# Changing a Nanobody, Residue by Residue, Against a Yersinia Bleomycin Resistance Protein

The target is the bleomycin resistance protein from Yersinia; the sequence used may be one domain of it: MENWATLAPEIVVRDIKKSIYFWCEIIGFSIRYDRPEQGFIYLVREGAQIMLEQYQGDDDHWLTAPFGKTLGNGVTFQIEVTEVAPILTRLQQVNCPVFQPCADVWYRANEIEIAQRQCLVQDADGYLLRLAQNIGKRAIID

The starting binder is a nanobody, and both chains are numbered sequentially from their first residue: EVQLVESGGGLVQAGGSLRLSCVASGITSSLDSMAWYRQPPGNERDWVATIYGSYIIYADSVKGRFTVSRDNAKNTLYLQMNSLEPEDTATYYCWDREREIWGQGTLVTVSS

Predicted structure:
């Protein structure tokens, strides 16, 4: 059995079957376990872990505001992936619009620069994913 | 060592029904991440349905007409196909998503 993450988000979703389609068929998560009678599923992908919870009414969830049209504002889930290309192909095949197109970005991390191929996409409820593929490192030479 | 063998294909008239079986050998756990695909003549494989644990997700083109079920004691995945249309004519494959293994396929022909 693989290790449990010490941090695993649990997000409330409007339609868990639509969310499973996005997170599993498109992004590539797999099931670890579920409780369909509670509208719940636990997903894993390359060590990334997330829980989906079906919305069942405001009184049935720990909501900081009424459940509404804007979900997850101000949060981005960075998901490190081995390759973004297969995911982008699946997104294109289902005409899923991206929030930000794929781009290669260098950014400073202490005495080196790290390159990531990244794209940003929203799930069915608007939760924002940053898919990141590590593509290189280089020393910073002054 | 994991093998998938589909069966139950054949010729059926439009409006009819068929049930396909996929027997999985070499699998000792439940069939939690299995899928059905189909390949129409001269076309690419199309997704039909996937099991994610207790959830089953269907393609829009088959929703309401096709039902996936499983019998873990027999290591068998089923596809019940009702209200068949000529556009459902294809070779149907089961797929083990975790192990990335395809079955050999079973041909379904729906005549008008």
């Amino acid at each position: 059995m693989e290790n449990w993450a010490t941090l695993a988000p649990e997000i409330v979703v409007r339609d868990i079957k639509k969310s499973i389609y996005f997170w599993c068929e498109i992004i590539g998560f797999s099931i670890r376990y579920d409780r369909p009678e509670q509208g719940f599923i636990y997903l894993v992908r390359e060590g990334a872990q997330i829980m989906l919870e079906q919305y069942q009414g405001d009184d049935d969830h720990w909501l900081t505001a009424p459940f509404g049209k804007t979900l997850g504002n101000g949060v981005t889930f960075q998901i490190e992936v081995t390759e973004v290309a297969p995911i982008l192909t699946r997104l294109q095949q289902v005409n899923c619009p991206v929030f930000q197109p794929c781009a290669d970005v260098w950014y400073r991390a202490n005495e080196i620069e790290i390159a990531q191929r990244q794209c940003l996409v929203q799930d069915a409820d608007g939760y924002l994913l940053r898919l990141a593929q590590n593509i290189g490192k280089r020393a910073i030479i002054d | 060592e994991v093998q998938l063998v589909e069966s139950g294909g054949g010729l059926v008239q439009a409006g009819g029904s068929l049930r396909l079986s996929c027997v999985a050998s070499g699998i000792t756990s439940s069939l939690d991440s299995m899928a059905w695909y189909r390949q129409p003549p001269g076309n690419e494989r199309d997704w039909v349905a996937t099991i994610y644990g207790s959830y089953i997700i269907y393609a829009d083109s088959v929703k309401g007409r096709f039902t996936v079920s499983r019998d873990n004691a027999k290591n068998t995945l089923y596809l019940q196909m009702n209200s068949l249309e000529p556009e459902d004519t294809a070779t149907y494959y089961c797929w083990d998503r975790e192990r990335e293994i395809w079955g050999q396929g079973t041909l379904v022909t729906v005549s008008s």

All structures and outcomes below are computed from modelled interfaces; none has been measured in an experiment.

Step 1. Per the run, Y52F + S54K + I57W appears to compromise predicted binding severely, so the starting design remains the parent. All three positions lie in CDR2. In the parent, Y52 packs against the target's I20 and C24 and hydrogen-bonds to both the side chain and the backbone of E25. S54 hydrogen-bonds to D34 and rests on P36, while I57 covers K17, I20 and Y21. With the changes, the model finds no dependable placement for any of the three. Phenylalanine lacks the hydroxyl that tyrosine can offer E25, which may contribute, but the three effects cannot be separated.

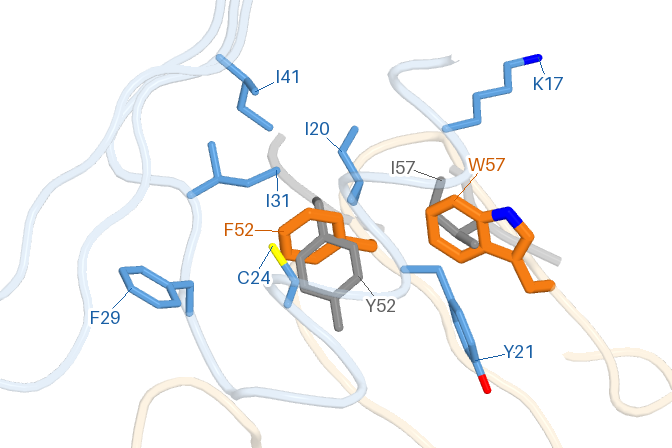
Y52F and I57W, with the old side chains in gray, the new ones in orange and the target's residues, among them I20, Y21 and C24, in blue. Dashes in these pictures mark polar contacts in a single prediction; a bond that most other predictions lack is treated as absent in the text.

Step 2. On the computed evidence, the I57V variant is predicted to bind less strongly than the parent, which is kept. This change stands alone, so the result belongs to it. Isoleucine 57 in CDR2 packs on the target's K17, I20 and Y21; valine still reaches K17 and Y21 but loses I20. Nearby, the binder's Y52 also gives up its hydrogen bond to the backbone of E25. Valine is equally greasy but smaller, so it probably covers less of this nonpolar patch.

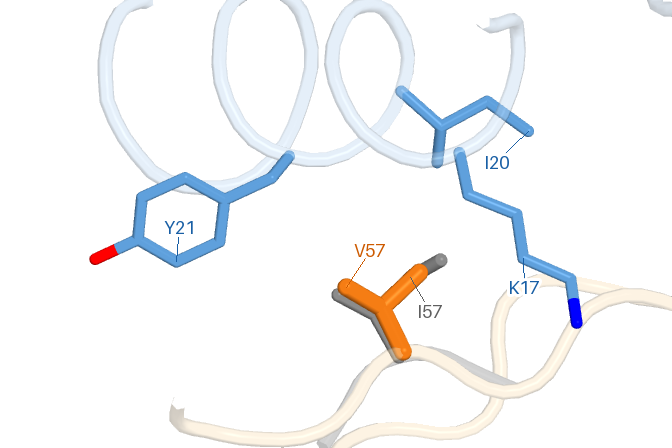
I57V beside the target's K17, I20 and Y21.

Step 3. In simulations of the complex with the target, the R97L variant is predicted to bind far less favorably than the parent, which stays in place. R97 sits in CDR3, where its side chain hydrogen-bonds to the backbone of the target's C24 and F29 and to S30. Leucine ends up with no reliable position at the interface. Its side chain cannot form hydrogen bonds, so the likely cost is that whole polar network, with nothing in this background to make up for it.

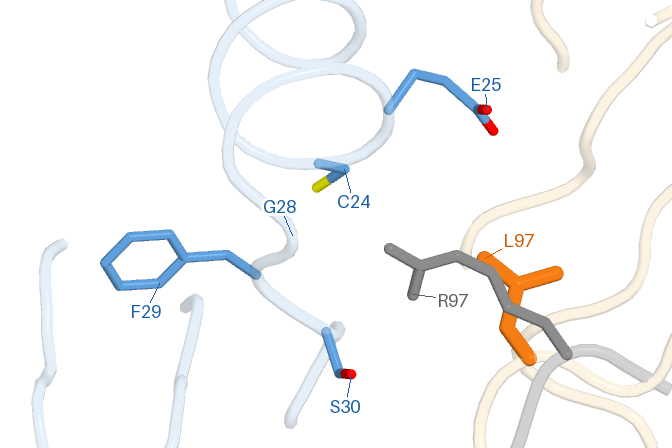
R97L beside the target's C24, F29 and S30.

Step 4. The Y55L + I57E variant should, by prediction, bind the target much less tightly than the parent, so nothing is carried forward. In the parent, Y55 in CDR2 lies among the target's I16, K17, I20, D34, P36 and I41 and hydrogen-bonds to the backbone of F40. Its neighbor I57 packs on K17, I20 and Y21. Neither new side chain settles convincingly in the model. Glutamate might have paired with K17, but its charge is probably a poor match for the nonpolar I20. How much each change contributes is unknown.

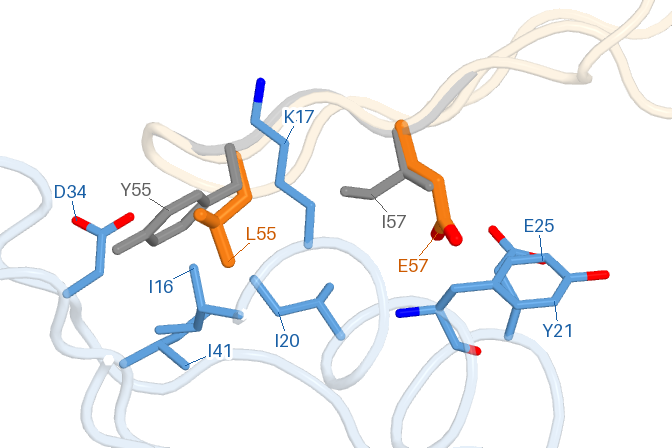
Y55L and I57E, laid onto the earlier design's pose, near the target's I16, K17, I20 and I41.

Step 5. Per the run, Y55Q + R97Y appears to compromise predicted binding badly, and the parent is unchanged. The pair touches two loops: Y55 in CDR2, with its broad packing from I16 to I41 of the target, and R97 in CDR3, with its hydrogen bonds around C24, F29 and S30. Neither replacement has a trustworthy set of contacts. Glutamine is polar and has no aromatic ring, so it probably cannot fill the space Y55 occupies. The share owed to R97Y remains open.

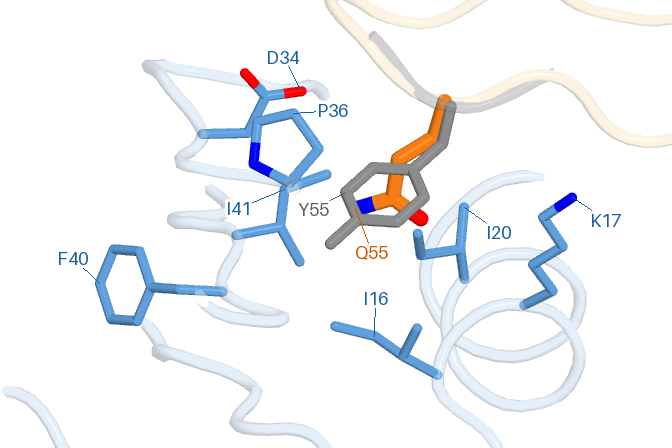
Y55Q, laid onto the earlier design's pose, near the target's I16, I20, P36, F40 and I41.

Step 6. The Y52H variant is predicted to bind far less strongly, and the parent holds its place. This is a single change in CDR2. Y52 packs on the target's I20 and C24 and hydrogen-bonds to E25, at both side chain and backbone. Histidine keeps a ring, but a smaller one without the hydroxyl, and the model cannot place it with confidence. The inference is that it fails to replace tyrosine's links to E25, though the contacts do not fully account for so large a drop.

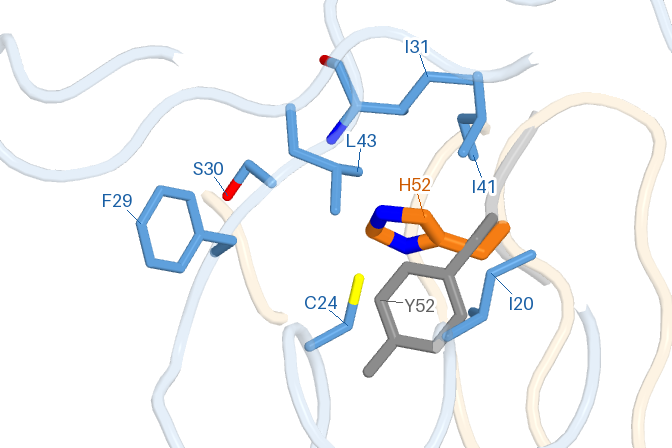
Y52H near the target's I20, C24, I31 and I41.

Step 7. In simulations of the complex with the target, the Y52N + S54G variant is predicted to bind far less favorably than the parent, which is retained. Both changes shrink side chains in CDR2. Y52 had packed on I20 and C24 and bonded to E25; S54 had bonded to the target's D34 through both its backbone and its side chain, and had leaned on P36. The model gives no firm pose for either replacement. Glycine has no side chain with which to hold D34, a plausible part of the loss, but asparagine's part cannot be separated from it.

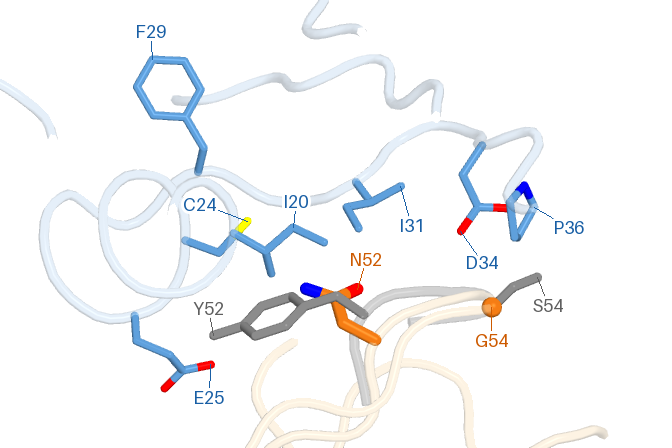
Y52N and S54G near the target's I20, C24, E25, D34 and P36.

Step 8. The Y55H + I57P variant should, by prediction, bind the target much less tightly than the parent, so the starting design is still the one to build on. These CDR2 residues share a surface: Y55 packs on I16, K17, I20, D34, P36 and I41, and I57 on K17, I20 and Y21. Neither histidine nor proline finds a secure place there. Histidine's ring is smaller and more polar than tyrosine's, which probably suits the greasy I16, I20 and I41 less well. Proline's effect is not isolated.

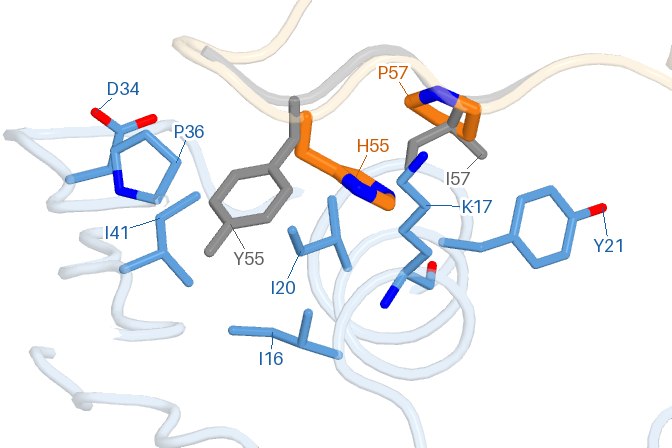
Y55H and I57P, laid onto the earlier design's pose, near the target's I16, K17, I20 and Y21.

Step 9. Per the run, T50Y + Y52W + Y55D appears to compromise predicted binding heavily, and the parent does not change. In the parent, all three CDR2 residues have work to do: T50 and Y52 both hydrogen-bond to the target's E25, and Y55 packs from I16 across to I41. None of the substitutes has a clear position in the model. Aspartate at 55 would bring a negative charge toward the target's own D34, a likely source of repulsion, though the other two changes may matter just as much.

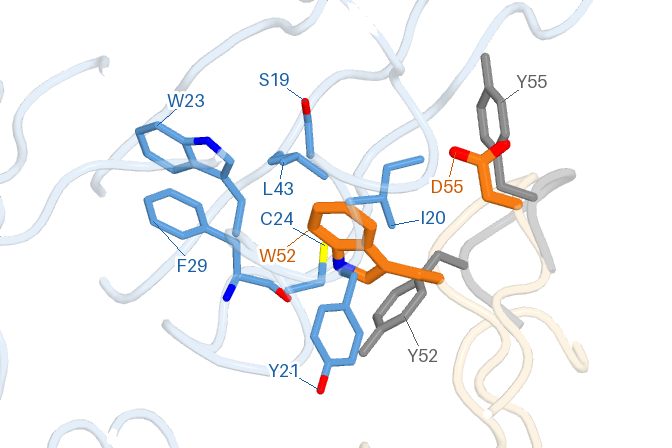
Y52W and Y55D, laid onto the earlier design's pose, near the target's I20, Y21 and C24.

Step 10. The D32L variant is predicted to bind more strongly than the parent, and it becomes the new parent. Position 32 of the binder is in CDR1, where aspartate makes only glancing contact with the target's I31. Leucine's contact is also light but extends to the target's R32. A nonpolar side chain is probably a better companion for I31 than a charged one. The gain comes even though Y52 loses its hydrogen bond to the backbone of E25, and such slight contacts explain it only in part.

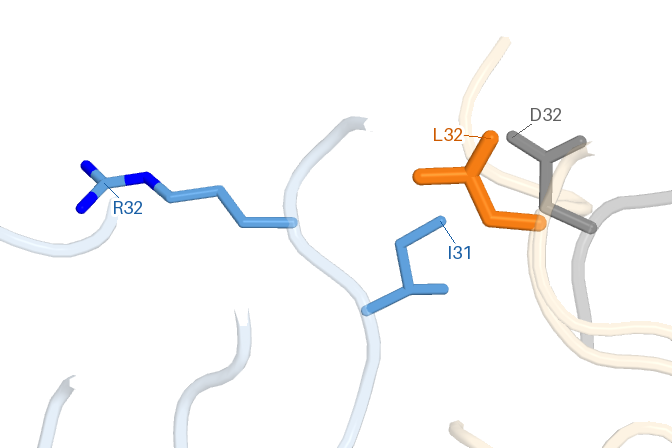
D32L beside the target's I31 and R32.

Step 11. In simulations of the complex with the target, the I57V + R97L + E100R variant is predicted to bind far less favorably than the parent, so D32L stays as the base. The whole binder shifts on the target. V57 now only grazes E25, L97 only grazes S30, and R100 in CDR3, like the glutamate before it, finds no lasting partner. In CDR1, S33 gains packing on the target's S30 and a hydrogen bond to the backbone of I31. Against that, W47 loses Y21 and E25, and T50 loses its bond to E25. Leucine cannot supply the hydrogen bonds of R97, which may help loosen the old pose.

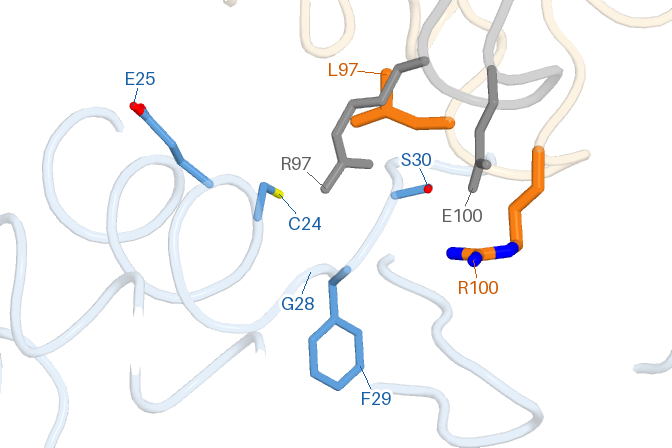
R97L and E100R near the target's C24, E25, G28, F29 and S30.

Step 12. The Y52A + I57V + R97L variant should, by prediction, bind the target more tightly than the parent, and it takes over as the new parent. Y52 had packed on I20, C24 and E25 and bonded to E25; alanine touches I20, I31, D34 and I41 only lightly. V57 keeps K17 and I20 but not Y21, and L97 trades its hydrogen bonds for packing on C24. Elsewhere, S33 packs on the target's S30 and bonds to the backbone of I31, while the binder's Y37 gains a hydrogen bond to E25. These new polar links may repay those lost, but the credit belongs to the combination.

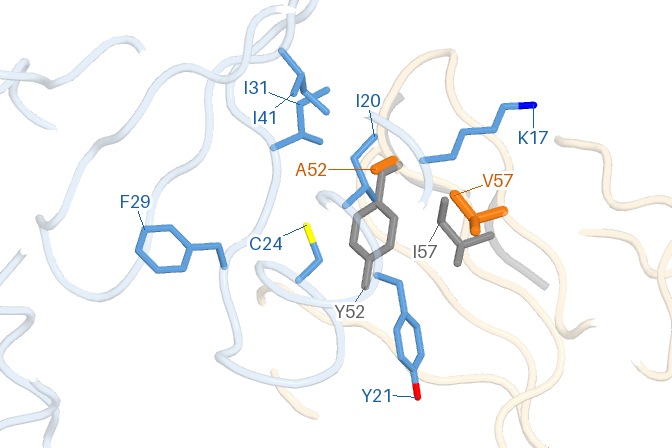
Y52A and I57V near the target's K17, I20, Y21, C24 and I31.

Step 13. Per the run, L32F + G53F appears to compromise predicted binding strongly, and the parent from step 12 is kept. L32 in CDR1 now packs on the target's I31, and G53 in CDR2 passes close to I31 and D34. Neither phenylalanine has a believable pose. Both are bulkier than what they replace, glycine's replacement especially, so crowding around I31 is a reasonable guess. Which of the two does the harm is not known.

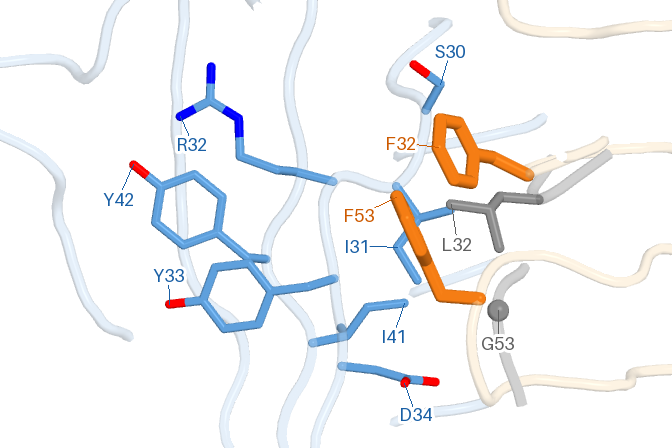
G53F and L32F, laid onto the earlier design's pose, near the target's I31, R32 and D34.

Step 14. The S33L + T50P + I56F variant is predicted to bind far less strongly, so the parent continues unchanged. S33 in CDR1 packs on the target's S30 and hydrogen-bonds to the backbone of I31. T50 in CDR2 packs on and bonds to E25, and I56 lightly touches K17. The model cannot settle any of the three new residues. Leucine and proline side chains offer no hydrogen bonds, so two polar anchors are probably lost together; the role of F56 is unclear.

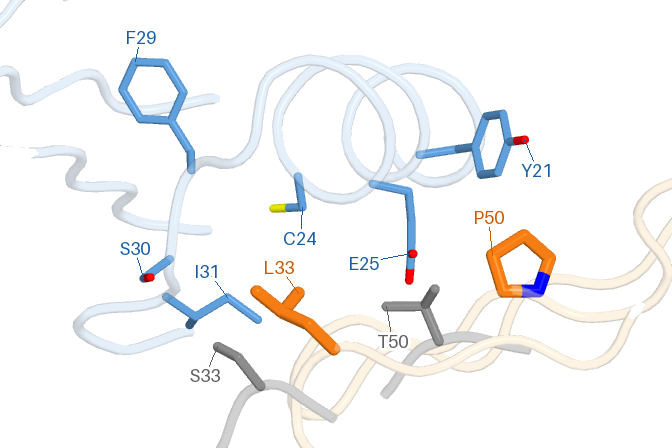
S33L and T50P near the target's E25, S30 and I31.

Step 15. In simulations of the complex with the target, the T50R + Y55T variant is predicted to bind far less favorably than the parent, which remains. T50 packs on and hydrogen-bonds to E25, and Y55 packs on I16, I20, D34, P36 and I41 while bonding to the backbone of F40. On charge alone, arginine looks well matched to E25, yet it finds no stable place in the model, and neither does threonine. Threonine lacks the large ring that Y55 lays over the greasy residues, which may be enough to unsettle this loop.

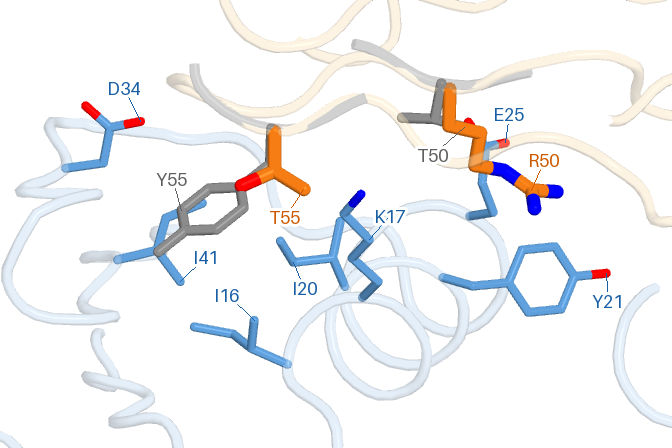
Y55T and T50R, laid onto the earlier design's pose, near the target's I16, I20, E25, D34 and I41.

Step 16. The A35D + S54T + E98Q variant should, by prediction, bind the target much less tightly than the parent, so no change is adopted. A35 in CDR1 sits lightly against the target's E25, S54 bonds to D34 and leans on P36, and E98 in CDR3 lies near the target's E2, a like charge. Removing that clash with glutamine looks sensible on paper, and threonine keeps serine's hydroxyl, yet no new residue is placed with confidence. Aspartate at 35 would put a second negative charge close to E25, the likeliest problem, though not an isolated one.

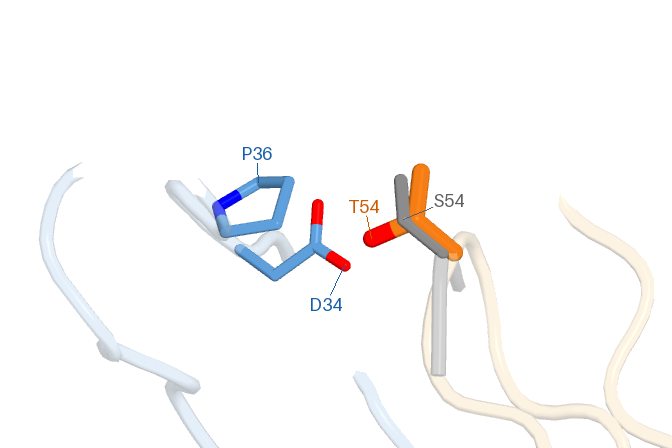
S54T, laid onto the earlier design's pose, beside the target's D34 and P36.

Step 17. Per the run, I56L + E100R appears to boost predicted binding, and this variant becomes the parent. I56 in CDR2 had only brushed K17; L56 hydrogen-bonds to K17 through its backbone. E100 in CDR3 had no lasting contact, whereas R100 hydrogen-bonds to the backbone of the target's G28. The binder's R45 also gains a backbone hydrogen bond to Q93. There are costs: R100 lies near the target's R45 and R90, which are also positive, and L32 no longer packs on I31. The added hydrogen bonds probably outweigh these, but the two changes are not separated.

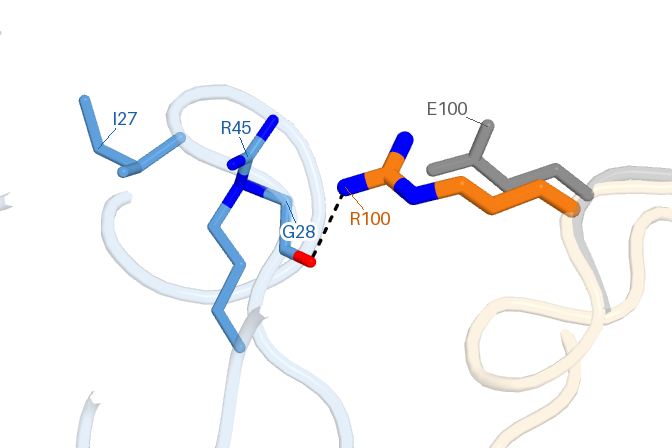
E100R near the target's I27, G28 and R45.

The best design overall is the one from step 17, predicted to bind far better than the starting nanobody. It carries D32L, Y52A, I56L, I57V, R97L and E100R: EVQLVESGGGLVQAGGSLRLSCVASGITSSLLSMAWYRQPPGNERDWVATIAGSYLVYADSVKGRFTVSRDNAKNTLYLQMNSLEPEDTATYYCWDLERRIWGQGTLVTVSS

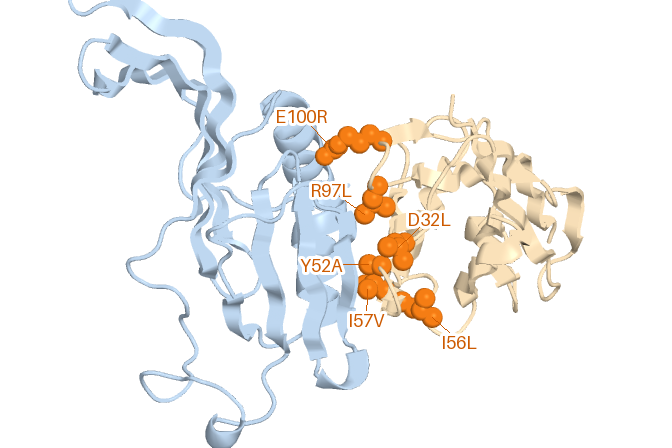
The whole final complex, with the target in pale blue, the binder in pale orange and the side chains that differ from the start as orange spheres.

What this target wants from a binder

The predictions favor keeping tyrosine at 55, where a large aromatic side chain covers I16, I20, P36 and I41 and bonds to the backbone of F40. Leucine, glutamine, histidine, aspartate and threonine all appear in losing variants, though always beside other changes. With the same caution, they favor keeping the small, polar serine at 54, facing D34, and threonine at 50, facing E25. Serine at 33 also looks worth keeping for its links to S30 and I31.

Position 57 wants a compact, greasy side chain over K17 and I20. Isoleucine is predicted to beat valine when that change is made alone, but valine works within the step 12 combination. Leucine at 32 is the one predicted gain that comes from a single change.

Other positions depend on their surroundings. R97L is predicted to do great harm alone yet belongs to the best design. Position 52 accepts alanine in that same combination, while histidine alone is costly in the model. Arginine at 100 features in one loss and one gain, so its value seems to depend on the pose.

The predictions advise against adding negative charge near E25 or D34, putting bulky rings at 32 or 53, or giving up hydrogen bonds unless new ones form elsewhere. Because many changes were made together, several of these lessons remain tentative until each is tried alone.